A nanobody against 6-carboxy-5,6,7,8-tetrahydropterin synthase

The target was a bacterial enzyme, 6-carboxy-5,6,7,8-tetrahydropterin synthase. The site lay across helices and a short loop, mixing charged and hydrophobic side chains.

Target sequence: MYILKLKTGFSAAHQLTNAYDEKCNASIHGHNWKVLVEIKTEKLINNMVIDFKKIKEIIDELDHKNLNEVLDFEPTAELIAKYIYDKLVDFLLKNKKIEIIVTVWEADNASITYFE

Starting nanobody: QVQLVESGGGSVQAGGSLRLSCAASGNTSSIHAMGWFRQAPGKEREGVAALTKSTGSTYYADSVKGRFTVSLDNAKNTVYLQMNSLKPEDTALYYCAARNKISLYPLYDPEKYNYWGQGTQVTVSA

The predicted pose of the binder on its target:
């Protein structure tokens, strides 16, 4: 049994829209988003759990972006984690006994973890 | 803006093959996914085959798996649909579509595509 743990991240801006934010206008602001990808499997492909380059390709779609301009969903840590998870599942679909866990930090003190 | 132009439609006998092409122009660097949809008379538009540009992930409708292949030539910004072992039920107007957003929504959902071609007719006779 192998568990890959890859810490990575991207720099991106976002603005969470709330039509009735009474306290202030929501403003665009940038974060250094942190991501932990965990993949648990019994089987290796080419002596690896996954080529790290593939994970980086997914992350690079988000890097140096205004997330509101490039995503068709609200750019919350929750939905970003789900997106990364869904892309990894899609790539790894042929390996039936894989467990994938994606954790996203918008700020250093809190994270959202998505798994199925 | 992105413009999509389909070509390659026509009439064939059942068991035959066709290759559809869809050339994209304009702001093609903004495209994240491309695909093919079809609509037969009186039916809802349905996803046939699609792929993402970044990861190369693909979708195929169950009715076309093993017979159709979607591919992308990045240098020409052209998506292709190779259609083999055609059946009369494949008769439809085929549309090329492109998505300029990274999406949580399935590649087969036509409501999540921003750009559409005018369509090319495929007719398969028994």
């Amino acid at each position: 049994m192998y568990i890959l743990k890859l810490k990575t991240g991207f720099s991106a801006a976002h603005q969470l829209t709330n039509a009735y934010d009474e306290k202030c206008n929501a403003s665009i602001h940038g974060h250094n988003w942190k991501v932990l990808v965990e993949i648990k499997t019994e089987k290796l492909i080419n002596n690896m759990v996954i080529d790290f380059k593939k994970i980086k390709e997914i992350i690079d779609e988000l890097d140096h972006k205004n997330l509101n301009e490039v995503l068709d969903f609200e750019p919350t840590a929750e939905l970003i984690a789900k997106y990364i998870y869904d892309k990894l599942v899609d790539f790894l679909l042929k390996n039936k006994k894989i467990e994938i866990i994606v954790t996203v930090w918008e700020a250093d003190n809190a994270s959202i973890t998505y798994f199925e | 803006q992105v413009q999509l132009v389909e070509s390659g439609g026509g009439s064939v006998q059942a068991g035959g093959s066709l290759r559809l092409s869809c050339a994209a122009s304009g702001n093609t660097s903004s495209i994240h996914a491309m695909g093919w949809f079809r609509q037969a008379p009186g039916k809802e538009r349905e996803g046939v085959a699609a792929l993402t540009k970044s990861t190369g992930s693909t979708y195929y409708a169950d009715s076309v798996k093993g017979r159709f292949t979607v591919s992308l030539d990045n240098a020409k910004n052209t998506v292709y649909l190779q259609m083999n072992s055609l059946k009369p039920e494949d008769t439809a107007l085929y549309y090329c579509a492109a998505r300029n957003k990274i999406s949580l929504y399935p590649l087969y959902d036509p409501e999540k595509y921003n750009y559409w071609g005018q369509g090319t007719q495929v007719t398969v006779s028994a």

Every structure and every effect on binding described here came from computation, with nothing measured. Residues are numbered sequentially along each chain, without an antibody scheme.

In the starting binder's CDR2, S54, T55 and S57 hydrogen-bonded to target E61, K87 and D90, respectively. In CDR3, K101, I102 and S103 followed the target loop around D72, while L104 rested against target F73, L79, K82 and Y83.

The first variant, S103R, was disfavored by the calculation. The binder's serine had hydrogen-bonded to target D72, and with arginine no reliable complex emerged. Although its charge complements aspartate, arginine may have been too long for this spot.

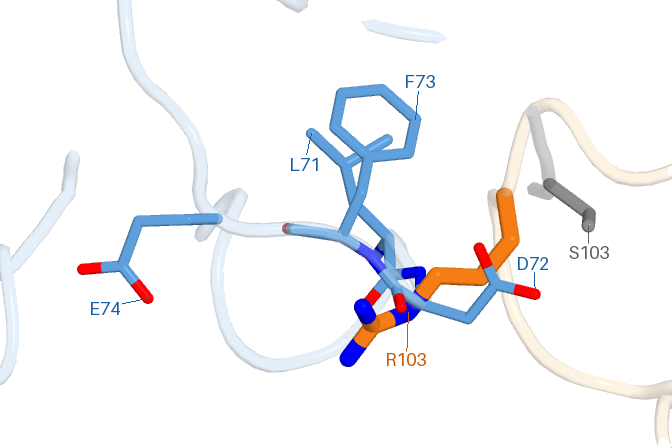
S103R laid onto the earlier pose near target L71, D72, F73 and E74, with the old side chain gray, the new one orange and target residues blue. Throughout, dashed lines are the polar contacts of just the one model drawn; only those that persist from model to model count as bonds in the text.

T55S was predicted to impair binding. Threonine had made a backbone hydrogen bond to target K54 as well as its bond to K87, whereas the serine variant could not be placed with confidence. Serine keeps the hydroxyl, so the missing methyl group may have mattered.

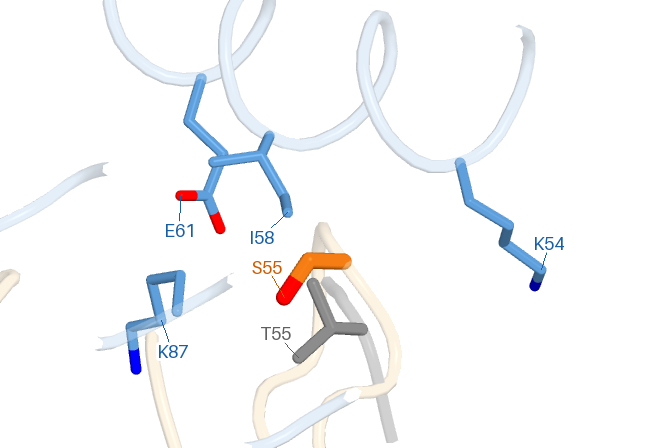
T55S beside target K54, I58, E61 and K87.

S103M was inferior to the starting design by the score. Methionine cannot reproduce serine's hydrogen bond to target D72, which may explain why the binding mode became uncertain.

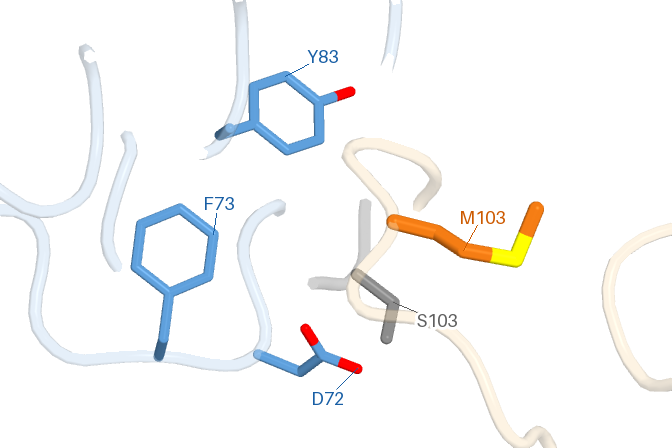
S103M near target D72, F73 and Y83.

T55L and Y108G together were strongly favored by the calculation, giving a new best design so far. Position 55 traded its hydrogen bonds for packing against target E57, I58, E61, K87 and F91. Leucine plausibly suited this patch, where the carbon chains of charged residues joined hydrophobic I58 and F91. Position 108 had no steady target contact before or after, but neither mutation was tested alone, so the credit could not be divided. Elsewhere, binder R99 gained a salt bridge to target D72, while binder K101, I102 and L104 lost, respectively, a hydrogen bond to target E69 and packing against V70 and L79.

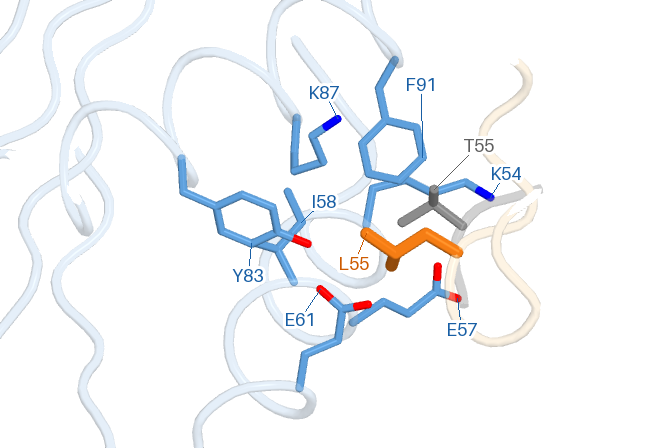
T55L among target K54, E57, I58, E61, Y83, K87 and F91.

On that background, L104V was expected to be a much weaker binder. Leucine had lain against target F73 and Y83, and valine left no dependable pose. The shorter side chain probably could not reach those rings as well.

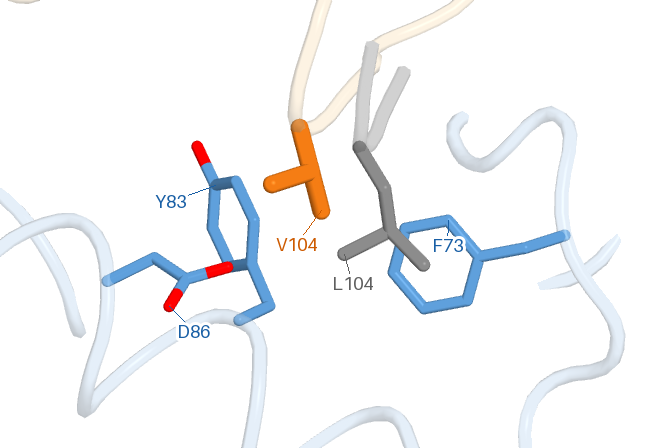
L104V superimposed on the earlier pose, with target F73, Y83 and D86.

N114S left the score essentially unchanged and was not kept. Neither side chain made lasting contact with the target.

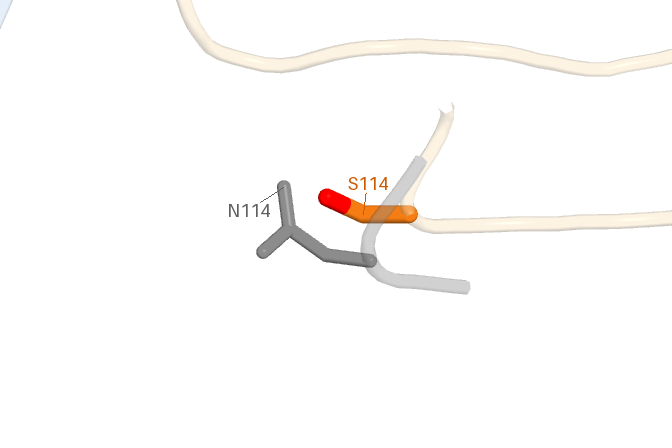
N114S, with no target residue close enough to draw.

The variant with S54D and K101R was far less likely to bind, by the model. Binder S54 had hydrogen-bonded to target E61, and K101 had bonded to the target's N68 backbone while lying along E69 to D72. No convincing arrangement replaced these contacts. Aspartate may have repelled E61, or arginine may have fitted the loop poorly.

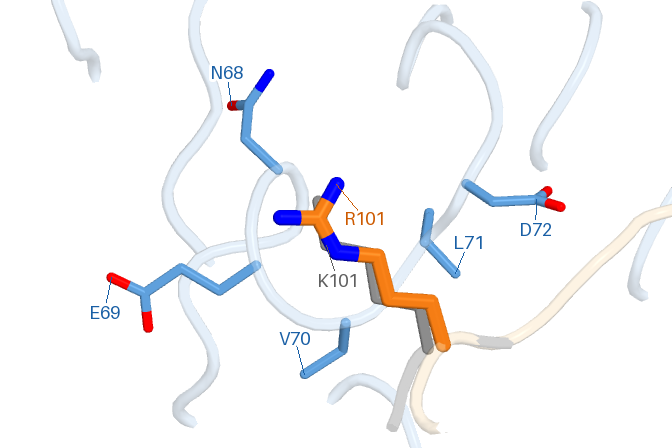
K101R alongside target N68 through D72.

Y105S was predicted to improve binding and was carried forward. The tyrosine had only grazed target K82, and serine had no steady partner. Binder Y59 gained packing against target D90, while binder R99 lost its salt bridge to D72. These contacts did not clearly explain the gain.

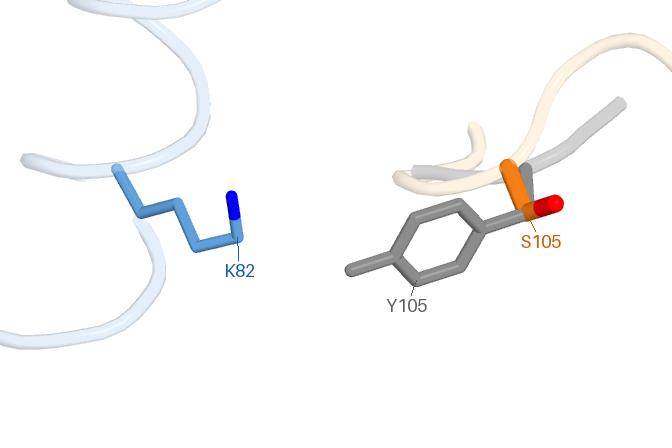
Y105S near target K82.

The calculation strongly disfavored L55K with S103N. Binder L55 had packed around target I58, and S103 had bonded to target D72, but the variant had no trustworthy pose. Lysine may have brought charge into a partly hydrophobic patch near target K87, and asparagine, though polar, may have been too large to stand in for serine.

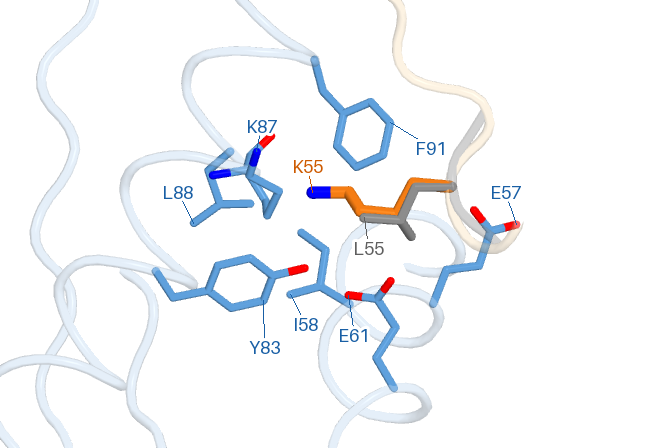
L55K laid onto the earlier pose, with target residues including I58, E61, K87 and F91.

L55H with I102Y was far inferior by the score. Besides replacing the leucine near target I58, it removed an isoleucine that had packed against target E61, L71 and Y83 and paired its backbone with V70 and D72. The complex became uncertain. Either ring could have been a poor fit, and tyrosine might have disturbed the backbone pairing.

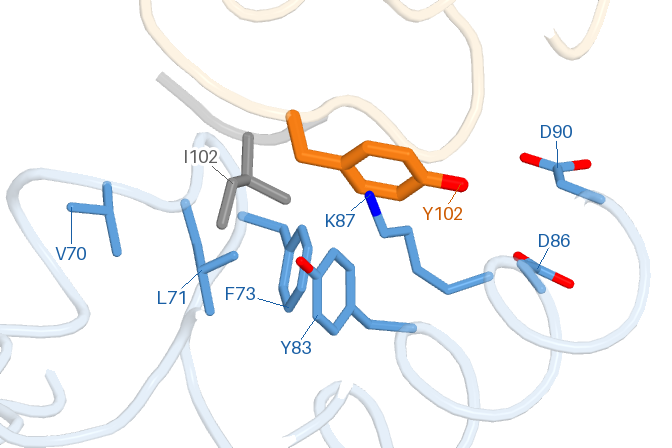
I102Y with target residues including V70, L71, F73 and Y83.

S54W with L104Y was predicted to impair binding severely. Serine had bonded to target E61 and leucine had met target F73 and Y83, whereas the variant could not be positioned reliably. Crowding was a plausible cause at either position.

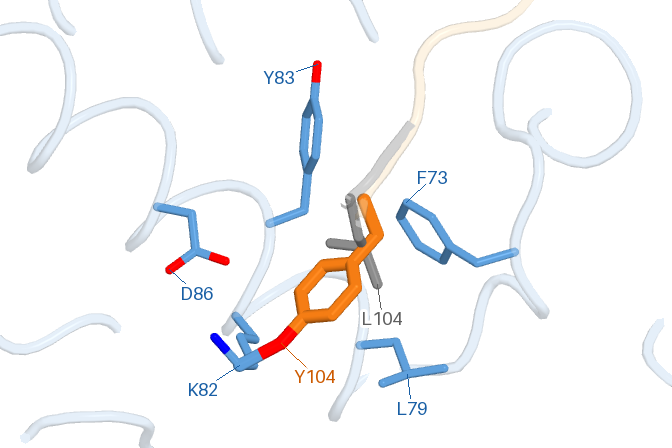
L104Y beside target F73, L79, K82, Y83 and D86.

S57L was superior by the score and became part of the best design so far. By this stage, binder S57 no longer held a steady target contact. Leucine reached target D90 and F91, probably extending the hydrophobic surface that binder L55 presented.

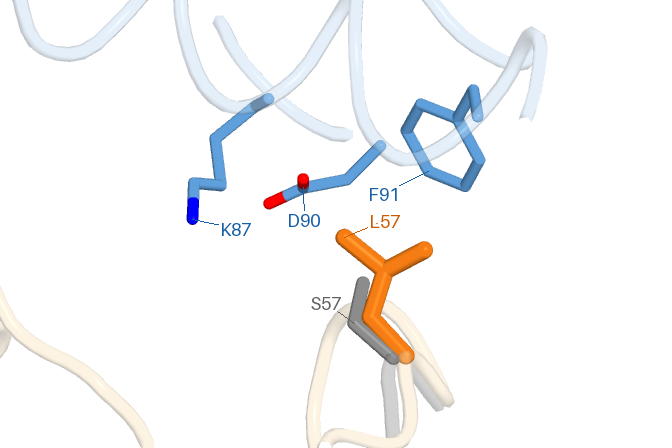
S57L near target K87, D90 and F91.

Combining L55G with the reversion L57S gave what was expected to be a much weaker binder. Glycine lost all the packing at position 55, and serine exchanged contact with target D90 and F91 for a hydrogen bond to K87. Binder S54 also let go of target E61, and binder Y59 lost a hydrogen bond to K87. The leucine pair thus appeared to support neighboring polar contacts too.

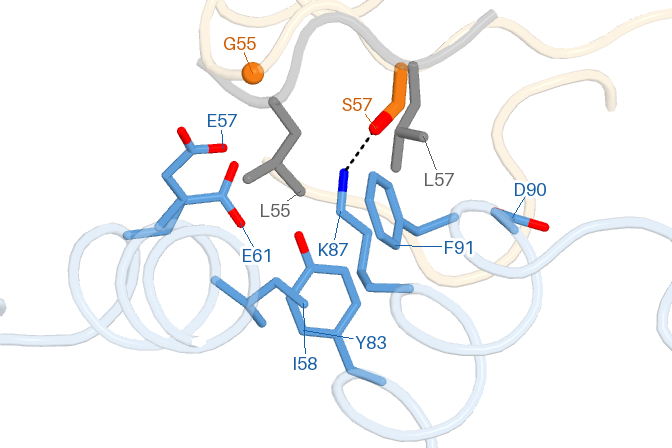
L55G and L57S with target residues including I58, E61, K87, D90 and F91.

N114S, tried again on the newer background, was neither favored nor disfavored by the calculation. The position still did not engage the target, and asparagine stayed.

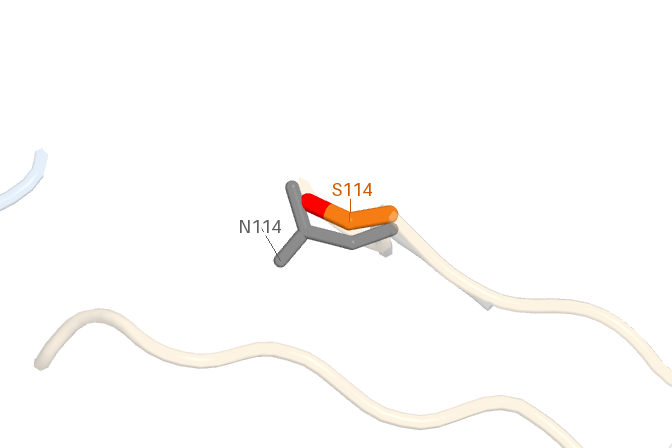
N114S, without any target residue near enough to show.

S54I with Y59D made the nanobody far less likely to bind, by the model. Isoleucine packed against target E57 and E61 but lost serine's hydrogen bond. Binder Y59 had hydrogen-bonded to target K87 and D90, and aspartate held neither, perhaps being too short and repelled by D90. The binder's leucines also shifted their packing, and its K101 lost the bond to target N68. Neither mutation could be blamed alone.

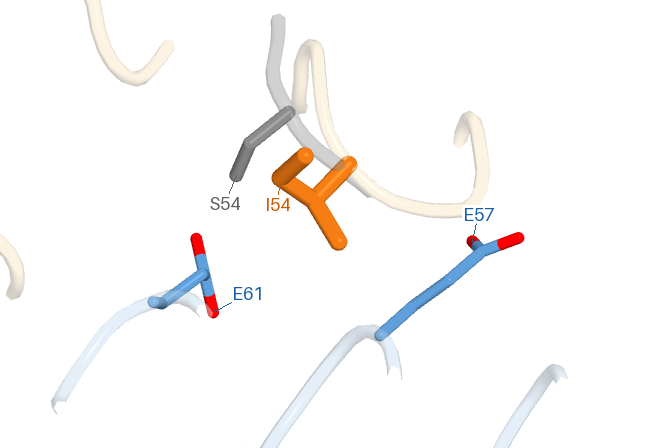
S54I beside target E57 and E61.

L55F was strongly disfavored by the calculation. Phenylalanine kept leucine's contacts with target E57, I58, E61 and F91 but lost K87. Binder S54 stopped packing against E61, and binder K112 lost a salt bridge to target D72. Hydrophobicity alone was apparently insufficient, and the rigid ring may have nudged the binder out of position.

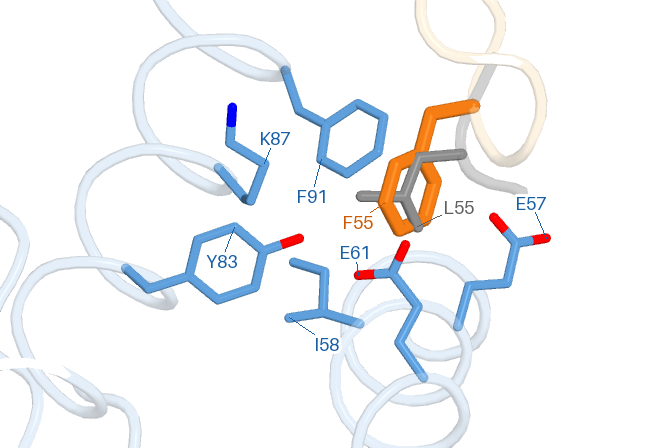
L55F among target E57, I58, E61, Y83, K87 and F91.

S54R was predicted to leave binding about the same and was not adopted. Arginine replaced serine's contacts to target E61 with a salt bridge to target D60, so one polar interaction seemed to compensate for another.

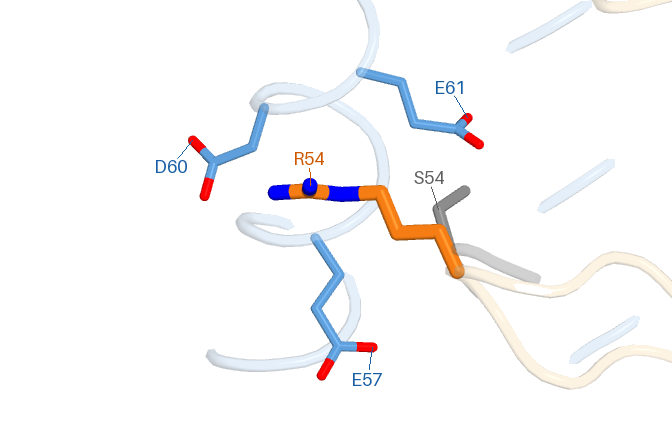
S54R near target E57, D60 and E61.

The best design overall carried T55L, S57L, Y105S and Y108G. It was far superior to the start by the score, and its interface was predicted with confidence.

Final nanobody: QVQLVESGGGSVQAGGSLRLSCAASGNTSSIHAMGWFRQAPGKEREGVAALTKSLGLTYYADSVKGRFTVSLDNAKNTVYLQMNSLKPEDTALYYCAARNKISLSPLGDPEKYNYWGQGTQVTVSA

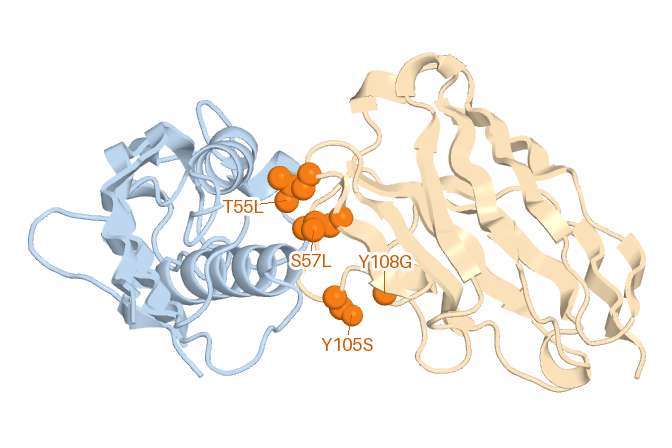
The final complex, with the target pale blue, the binder pale orange and side chains differing from the start as orange spheres.

For this target, the predictions favored medium-sized aliphatic side chains flanked by polar contacts. In CDR2, that meant leucines at 55 and 57 covering target I58 and F91, tyrosine at 59 bonding to target K87 and D90, and a hydrogen-bond donor at 54, serine or arginine, facing the acidic helix. In CDR3, the favored design kept K101 along the target loop, I102 paired with its backbone, small S103 and positive K112 at target D72, and L104 against target F73 and Y83. Small residues were acceptable at 105 and 108, which made no steady contact.

The predictions argued against serine or phenylalanine at 55, long side chains at 103 and a shorter one at 104. With less certainty, because the mutations came in pairs, they also discouraged acidic residues at 54 or 59, aromatic rings at 54, 102 or 104, and glycine, lysine or histidine at 55.